# Designing a minibinder against a glyoxalase-like protein

The target is a Glyoxalase/Bleomycin resistance-like N-terminal domain-containing protein from Pseudomonadota.

Target sequence: MTRMIFVNMPVTDLGASMAFYQALGFENNPTFTDETAACMVWSETISVMLLTHDKWRTFTSRPIPPATPVR

Starting binder: DDNVFIEVNIVDDDDEDENRTLWLEVFKDGEEVVLRILDENGKVLGEFRGKKSEDEMILEALKVIAFFAEKGLDPDLSADEYLELLKQ

The two are predicted to dock like this:
Amino acid sequence: MTRMIFVNMPVTDLGASMAFYQALGFENNPTFTDETAACMVWSETISVMLLTHDKWRTFTSRPIPPATPVR
Amino acid sequence: DDNVFIEVNIVDDDDEDENRTLWLEVFKDGEEVVLRILDENGKVLGEFRGKKSEDEMILEALKVIAFFAEKGLDPDLSADEYLELLKQ
């Protein structure tokens, strides 16, 4: 039994976020990376898709859970 | 300034009924960044906070989720409960 973790994360600055995760040891998968999205691989089982805000709105069809601002 | 939501999909290649979706809610509270782990219905499963960047908090939460997903533990446990188990 193998469990995979796929993360979809909206980011304000795709290049800066890519650099942050690369510095932590994530590896960019260029096959699934373009100007709107970057695939960052941690391991065989953990991948993070960094998405521009515009791409984020097209990528997920699931409603985000209600949020209560806490400041 | 706005809360950031991150979708975390835990996928079991052998059994789609075991697939789960969690959400990370990230926001600032004064000088701290707060991260909540939510189930797909919005129930808070756990919370981290600290004087760290949002990206650092997210990474810590993903490590906890990955550790317990690999072991087959229920992600419904609180973050404190997961962290306590890691100390064993």
């Amino acid at each position: 039994m193998t469990r995979m973790i796929f993360v979809n994360m909206p980011v304000t600055d795709l290049g800066a976020s890519m650099a942050f995760y690369q510095a932590l040891g994530f590896e960019n998968n260029p096959t699934f990376t373009d100007e709107t999205a970057a695939c960052m691989v941690w391991s065989e089982t953990i991948s993070v898709m960094l998405l521009t805000h515009d791409k984020w709105r097209t990528f997920t069809s699931r409603p985000i859970p209600p949020a209560t601002p806490v400041r | 300034d706005d809360n950031v939501f991150i979708e975390v999909n835990i996928v079991d290649d052998d059994d789609e009924d075991e697939n789960r979706t969690l959400w990370l809610e990230v926001f600032k509270d004064g000088e701290e960044v707060v991260l909540r782990i939510l189930d797909e219905n919005g129930k808070v499963l756990g919370e981290f906070r600290g004087k760290k960047s949002e990206d650092e908090m997210i990474l810590e939460a993903l490590k906890v989720i990955a550790f317990f997903a690999e072991k087959g533990l229920d992600p419904d446990l609180s973050a404190d409960e997961y962290l306590e188990l890691l100390k064993q």

All structures and outcomes here are computed predictions, not laboratory measurements.

## Trial 1

Mutating the binder from D to N at position 12, D to E at 13 and E to I at 40 leaves predicted binding about the same. Position 12 loses its salt bridge to target R3, while 13 trades a backbone hydrogen bond with target T2 for packing against M4, perhaps compensating. The starting design stays.

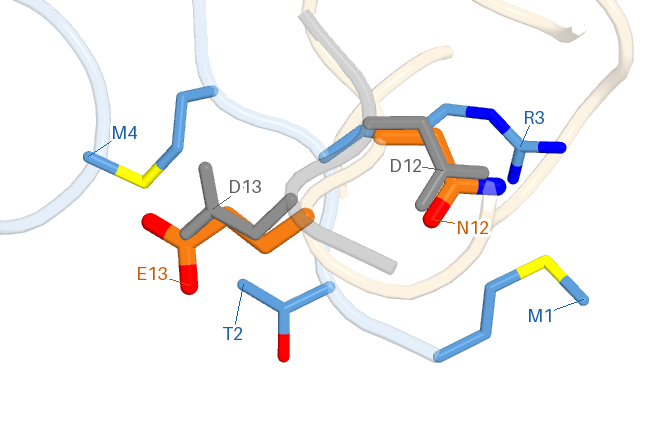
Binder D to N at 12 and D to E at 13 (old gray, new orange), with target M1 through M4 (blue). Each close-up shows one of several predicted models, with close polar atoms joined by dashes; the description keeps to bonds found in a majority of the models.

## Trial 2

E to D at position 7, E to R at 56, I to F at 58 and L to Q at 59 cause a large predicted loss. No reliable complex emerges. The original residues met target N8, M9 and L24, among others, so both hydrogen bonding and hydrophobic packing may suffer.

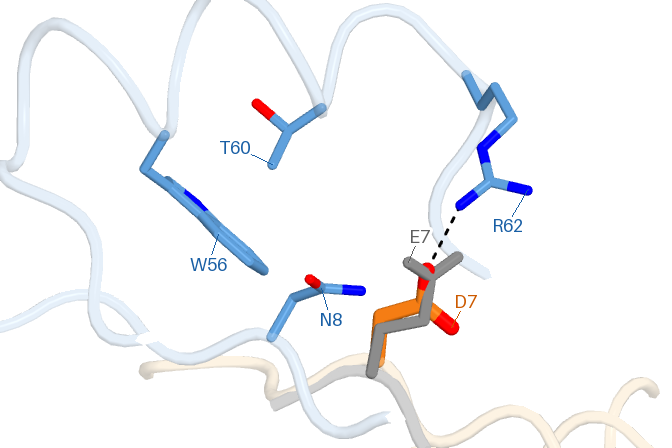
Binder E to D at 7, near target N8, W56 and R62.

## Trial 3

With D to Y at position 1, K to Y at 28, I to F at 58 and I to W at 65, predicted binding is far weaker. The binder's placement is again uncertain. Binder F58, shared with trial 2, may crowd target M9, but neither trial isolates it.

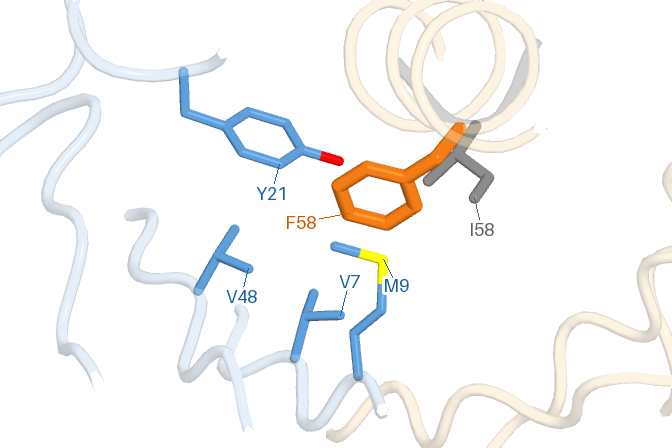
Binder I to F at 58, near target V7, M9 and Y21.

## Trial 4

F to I at position 5, L to I at 38, D to N at 39 and A to S at 69 barely alter predicted binding. The smaller residue 5 loses packing against target I64 and A67. New contacts, including binder L59 against target W42, may offset this.

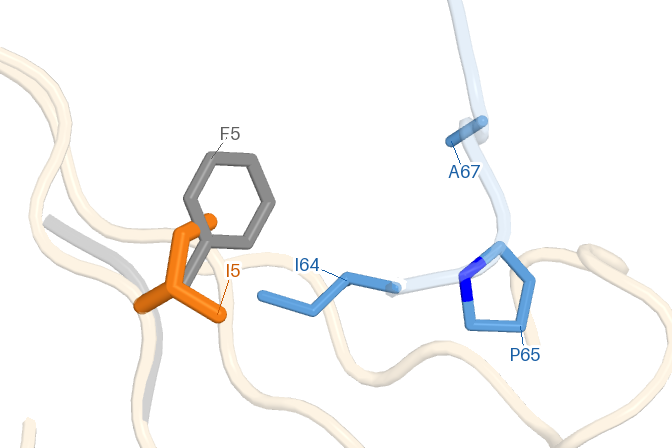
Binder F to I at 5, near target I64, P65 and A67.

## Trial 5

After E to D at position 25, D to N at 55 and I to T at 58, predicted binding is essentially unchanged. In the binder's first helix, N55 adds contact with target Y21, while the smaller, polar T58 only grazes target M9. These effects may cancel.

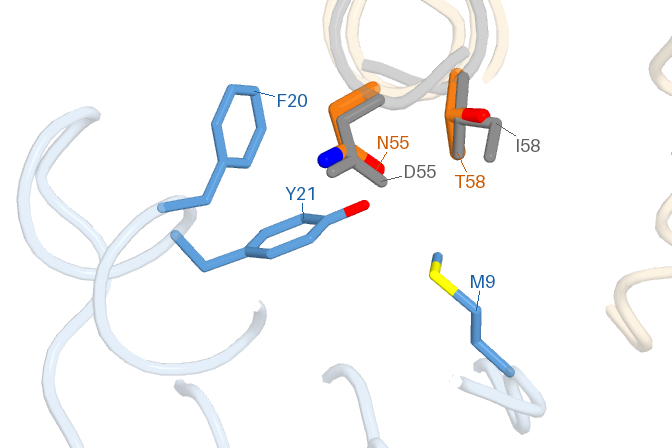
Binder D to N at 55 and I to T at 58, near target M9, F20 and Y21.

## Trial 6

D to K at position 1, I to H at 6 and F to Y at 27 make a poorer predicted binder. Residue 6 still meets target M9, so the contacts offer no clear explanation. Polar histidine may suit methionine less than isoleucine does.

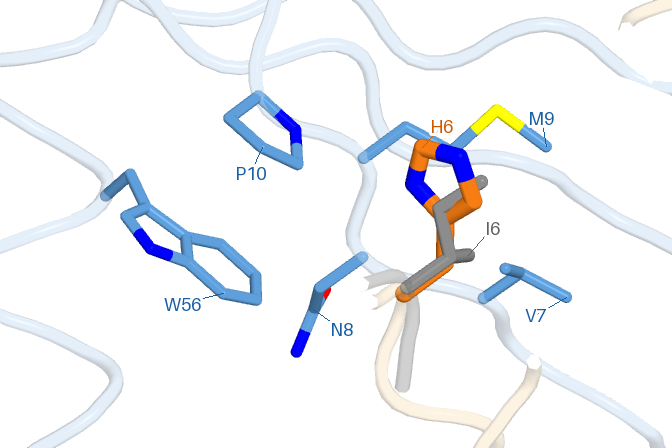
Binder I to H at 6, near target M9 and P10.

## Trial 7

D to N at position 2, N to F at 3, E to Q at 40 and L to I at 62 leave predicted binding similar. Binder N2 gains contact with target V70, while binder A66 loses target I46. Either hydrophobic isomer at 62 rests against target V7.

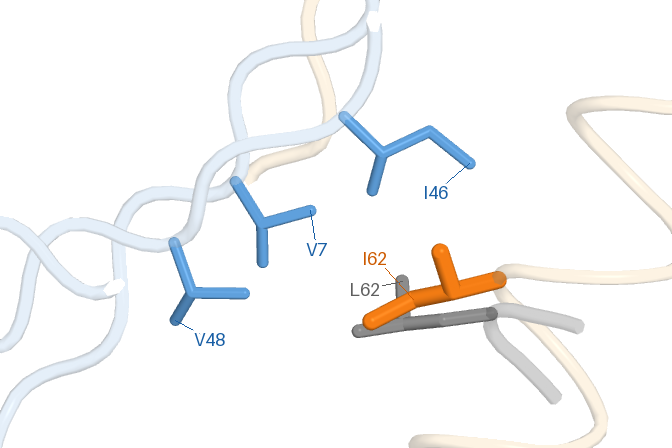
Binder L to I at 62, near target V7, I46 and V48.

## Trial 8

With E to R at position 7, D to E at 29 and L to A at 62, predicted binding is reduced. Binder R7 keeps its backbone pairing with target N8 but lacks glutamate's side-chain hydrogen bond. Binder A62 scarcely reaches target V7. Either loss could outweigh the packing gained elsewhere.

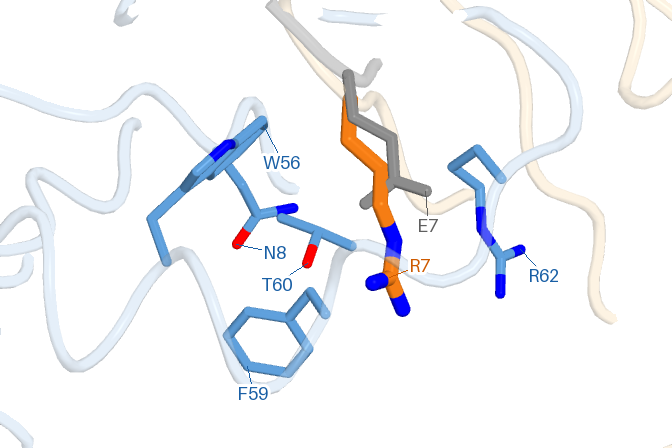
Binder E to R at 7, near target N8, W56 and R62.

## Trial 9

E to R at position 7, V to A at 11, I to V at 58 and A to P at 69 greatly weaken predicted binding. No dependable structure results. Alanine may remove packing against target F6, and proline, lacking a backbone NH, may distort the binder helix near target R3.

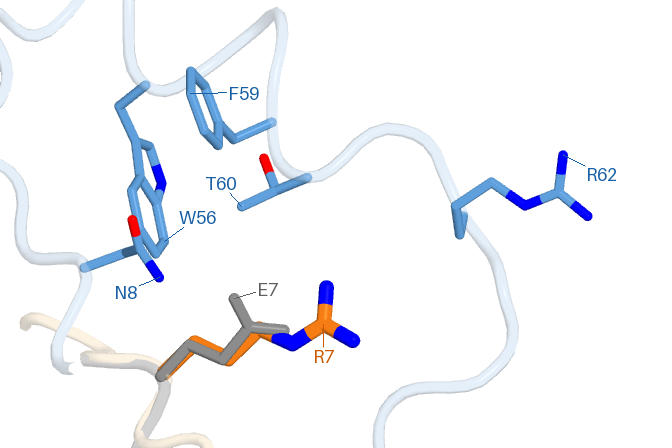
Binder E to R at 7, with target N8, F59 and R62.

## Trial 10

D to E at position 1, F to V at 5, I to T at 6 and W to M at 23 bring a large predicted loss. On the binder's second strand, the broad W23 ring touched target W56, R62, I64 and P65; methionine holds none of them. Binder V5 also loses target I64 and A67. Uncovering this largely hydrophobic patch probably explains the result.

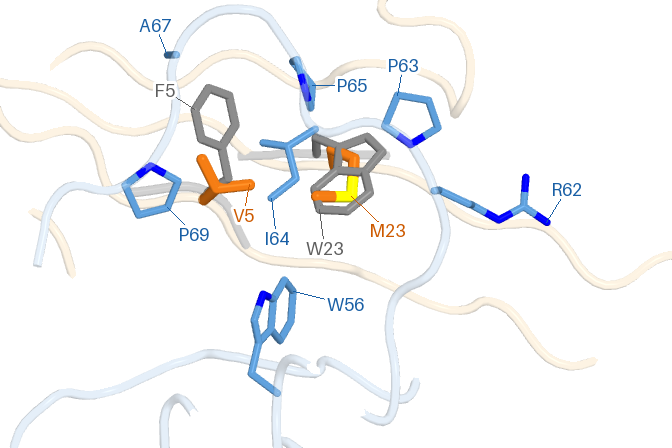
Binder W to M at 23 and F to V at 5, near target W56, R62, I64 and P65.

## Trial 11

Given D to Y at position 1, N to W at 3, I to G at 10 and D to A at 29, the design is predicted to bind far worse. It cannot be placed reliably. Binder I10 lay against target R3, and flexible glycine may destabilize the strand that pairs with the target.

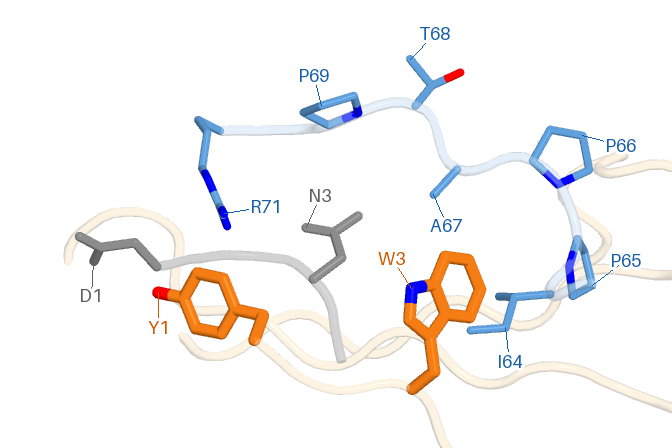
Binder N to W at 3 and D to Y at 1, overlaid on the earlier pose near target T68, P69 and R71.

## Trial 12

D to E at position 13, D to H at 55 and E to F at 70 improve predicted binding. Binder E13 keeps its backbone bond to target T2 and adds packing against T2 and M4. Where binder D55 met only target F20, histidine's polar ring also hydrogen bonds to S17 and Y21 and reaches V70. Binder F70 replaces an unengaged glutamate and covers target R3, I5, T45 and I46, plausibly burying nonpolar surface.

Any of these mutations may contribute, and all carry forward in the best design so far.

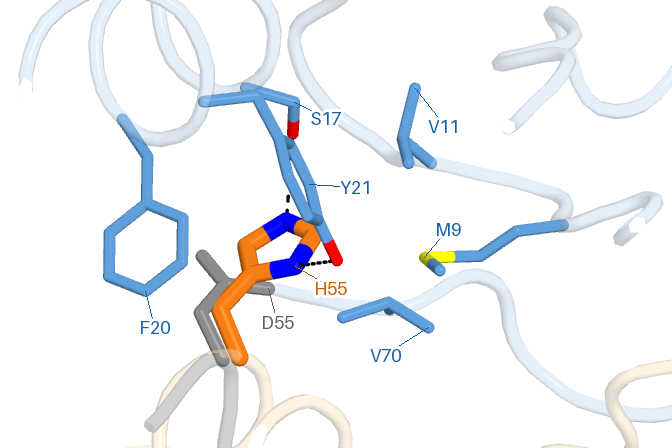
Binder D to H at 55, near target S17, F20, Y21 and V70.

## Trial 13

D to E at position 2, N to L at 3, V to L at 8 and A to Y at 66 produce a predicted loss. New contacts, including a salt bridge to target R71, do not explain it. The larger binder L8 and Y66 both reach target I5, while binder L62 shifts from target V7 to I5, suggesting crowding.

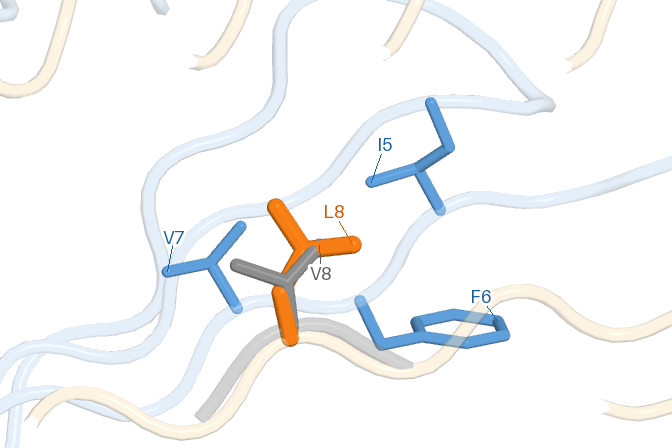
Binder V to L at 8, near target I5, F6 and V7.

## Trial 14

D to S at position 1, F to L at 5, L to A at 59 and L to I at 86 make a better predicted binder. Although residue 5 packs more loosely, binder S1 gains a backbone hydrogen bond with target T68, binder A59 meets target F20, and I86 in the binder's second helix reaches target I46. Small alanine may let the first helix settle closer. All four mutations are kept.

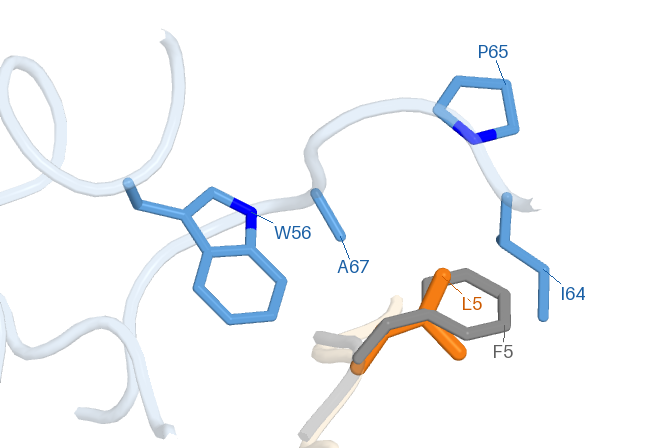
Binder F to L at 5, near target W56, I64 and A67.

## Trial 15

With I to V at position 6, S to T at 53, L to I at 62 and A to V at 69, predicted binding is stronger. Binder V6 and I62 retain target M9 and V7, respectively. Binder V69 exchanges a backbone hydrogen bond with target R3 for packing. Hydrophobic fit may improve, though the contacts reveal no clear cause. These mutations join the best design so far.

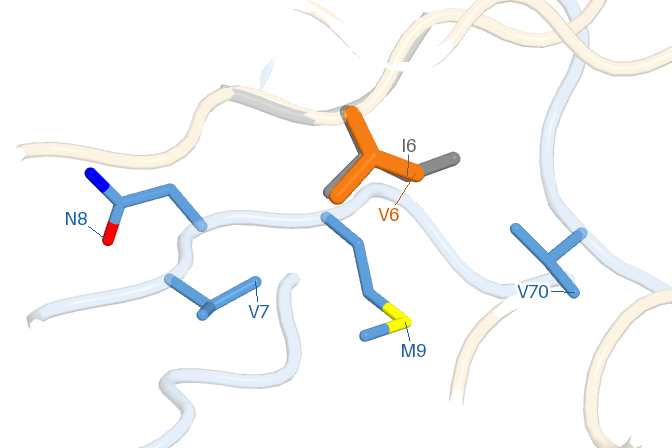
Binder I to V at 6, near target M9 and V70.

## Trial 16

D to S at position 2, L to V at 5 and I to F at 10 reduce predicted binding. Residue 2 loses its backbone hydrogen bond with target T68, residue 5 moves from target A67 to P65, and binder W23 leaves target W56. New contacts with target R3 apparently do not compensate.

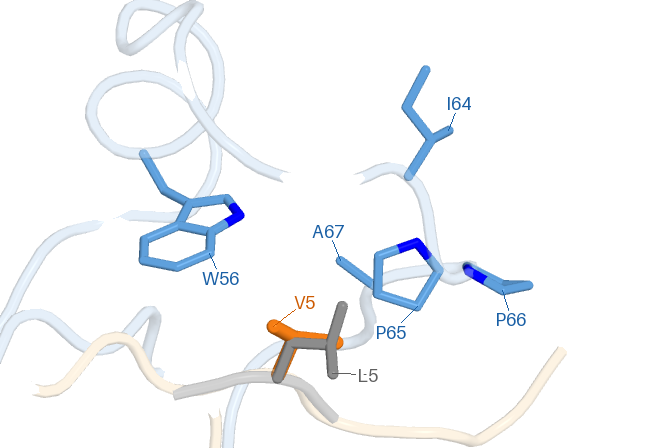
Binder L to V at 5, near target W56, P65 and A67.

## Trial 17

After I to F at position 10, E to D at 13, F to Y at 70 and K to G at 87, predicted binding is much weaker. Residue 70 loses its whole patch around target I5 and I46, perhaps because the added hydroxyl is costly to bury. Binder D13 loses packing against target T2 and M4, and residue 87 gives up target W42 and a hydrogen bond to the G25 backbone. The cost may be shared.

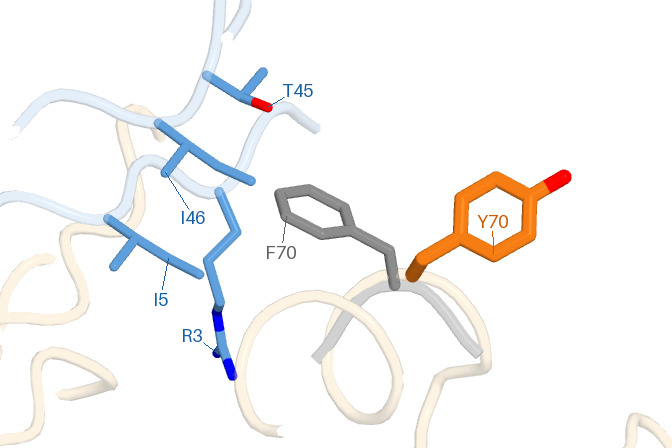
Binder F to Y at 70, near target R3, I5, T45 and I46.

## Trial 18

V to N at position 8, V to L at 11, E to T at 13 and L to V at 83 yield a far poorer predicted binder. No trustworthy complex forms. The replaced residues touched target V7, F6, M4 and W42, respectively. Polar asparagine beside target V7 is one plausible problem.

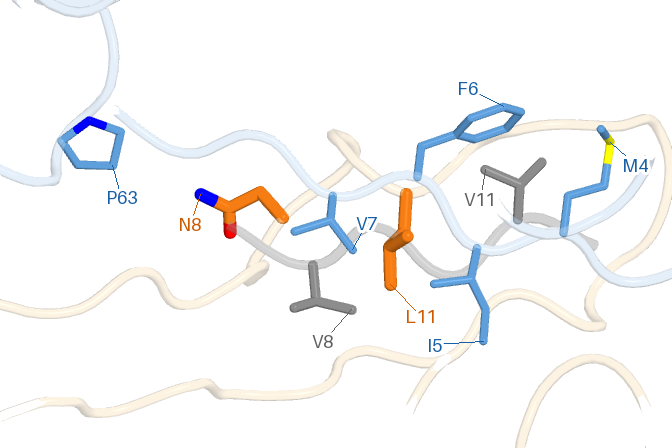
Binder V to L at 11 and V to N at 8, overlaid on the earlier pose near target M4, F6 and V7.

## What the target wants

The best design overall combines trials 12, 14 and 15, and is predicted to bind far better than the start, with a confidently modelled interface.

Final binder: SDNVLVEVNIVDEDDEDENRTLWLEVFKDGEEVVLRILDENGKVLGEFRGKKTEHEMIAEAIKVIAFFVFKGLDPDLSADEYLELIKQ

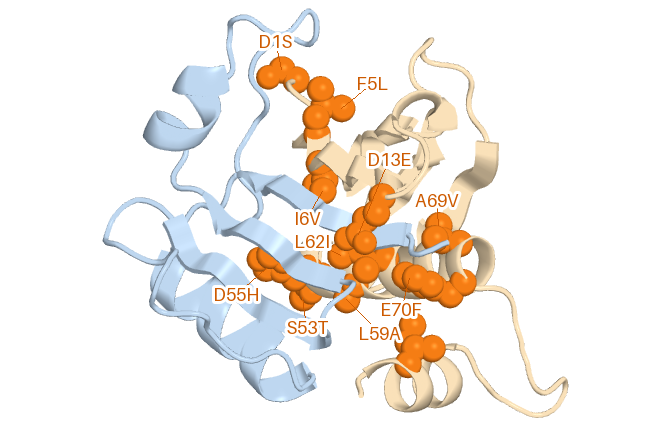
The final complex, with target pale blue, binder pale orange and side chains changed from the start as orange spheres.

The predictions favor backbone pairing of binder positions 7, 9, 11 and 13 with target N8, F6, M4 and T2. Along this stretch of the binder, valines at 6, 8 and 11 supply hydrophobic packing, and glutamates suit 7 and 13. Nearby, binder W23 covers target W56 and I64.

On the binder's helices, they favor a hydrogen-bonding ring at 55, aliphatic residues at 58, 62 and 69, a small residue at 59 and phenylalanine at 70, with L83 and K87 against target W42.

Because mutations come in groups, the cautions are inferences: avoid polar residues at binder positions 6 and 8, smaller side chains at 23 and 62, extra bulk at 58 and 66, tyrosine at 70, glycine in the pairing strand and proline in the first helix.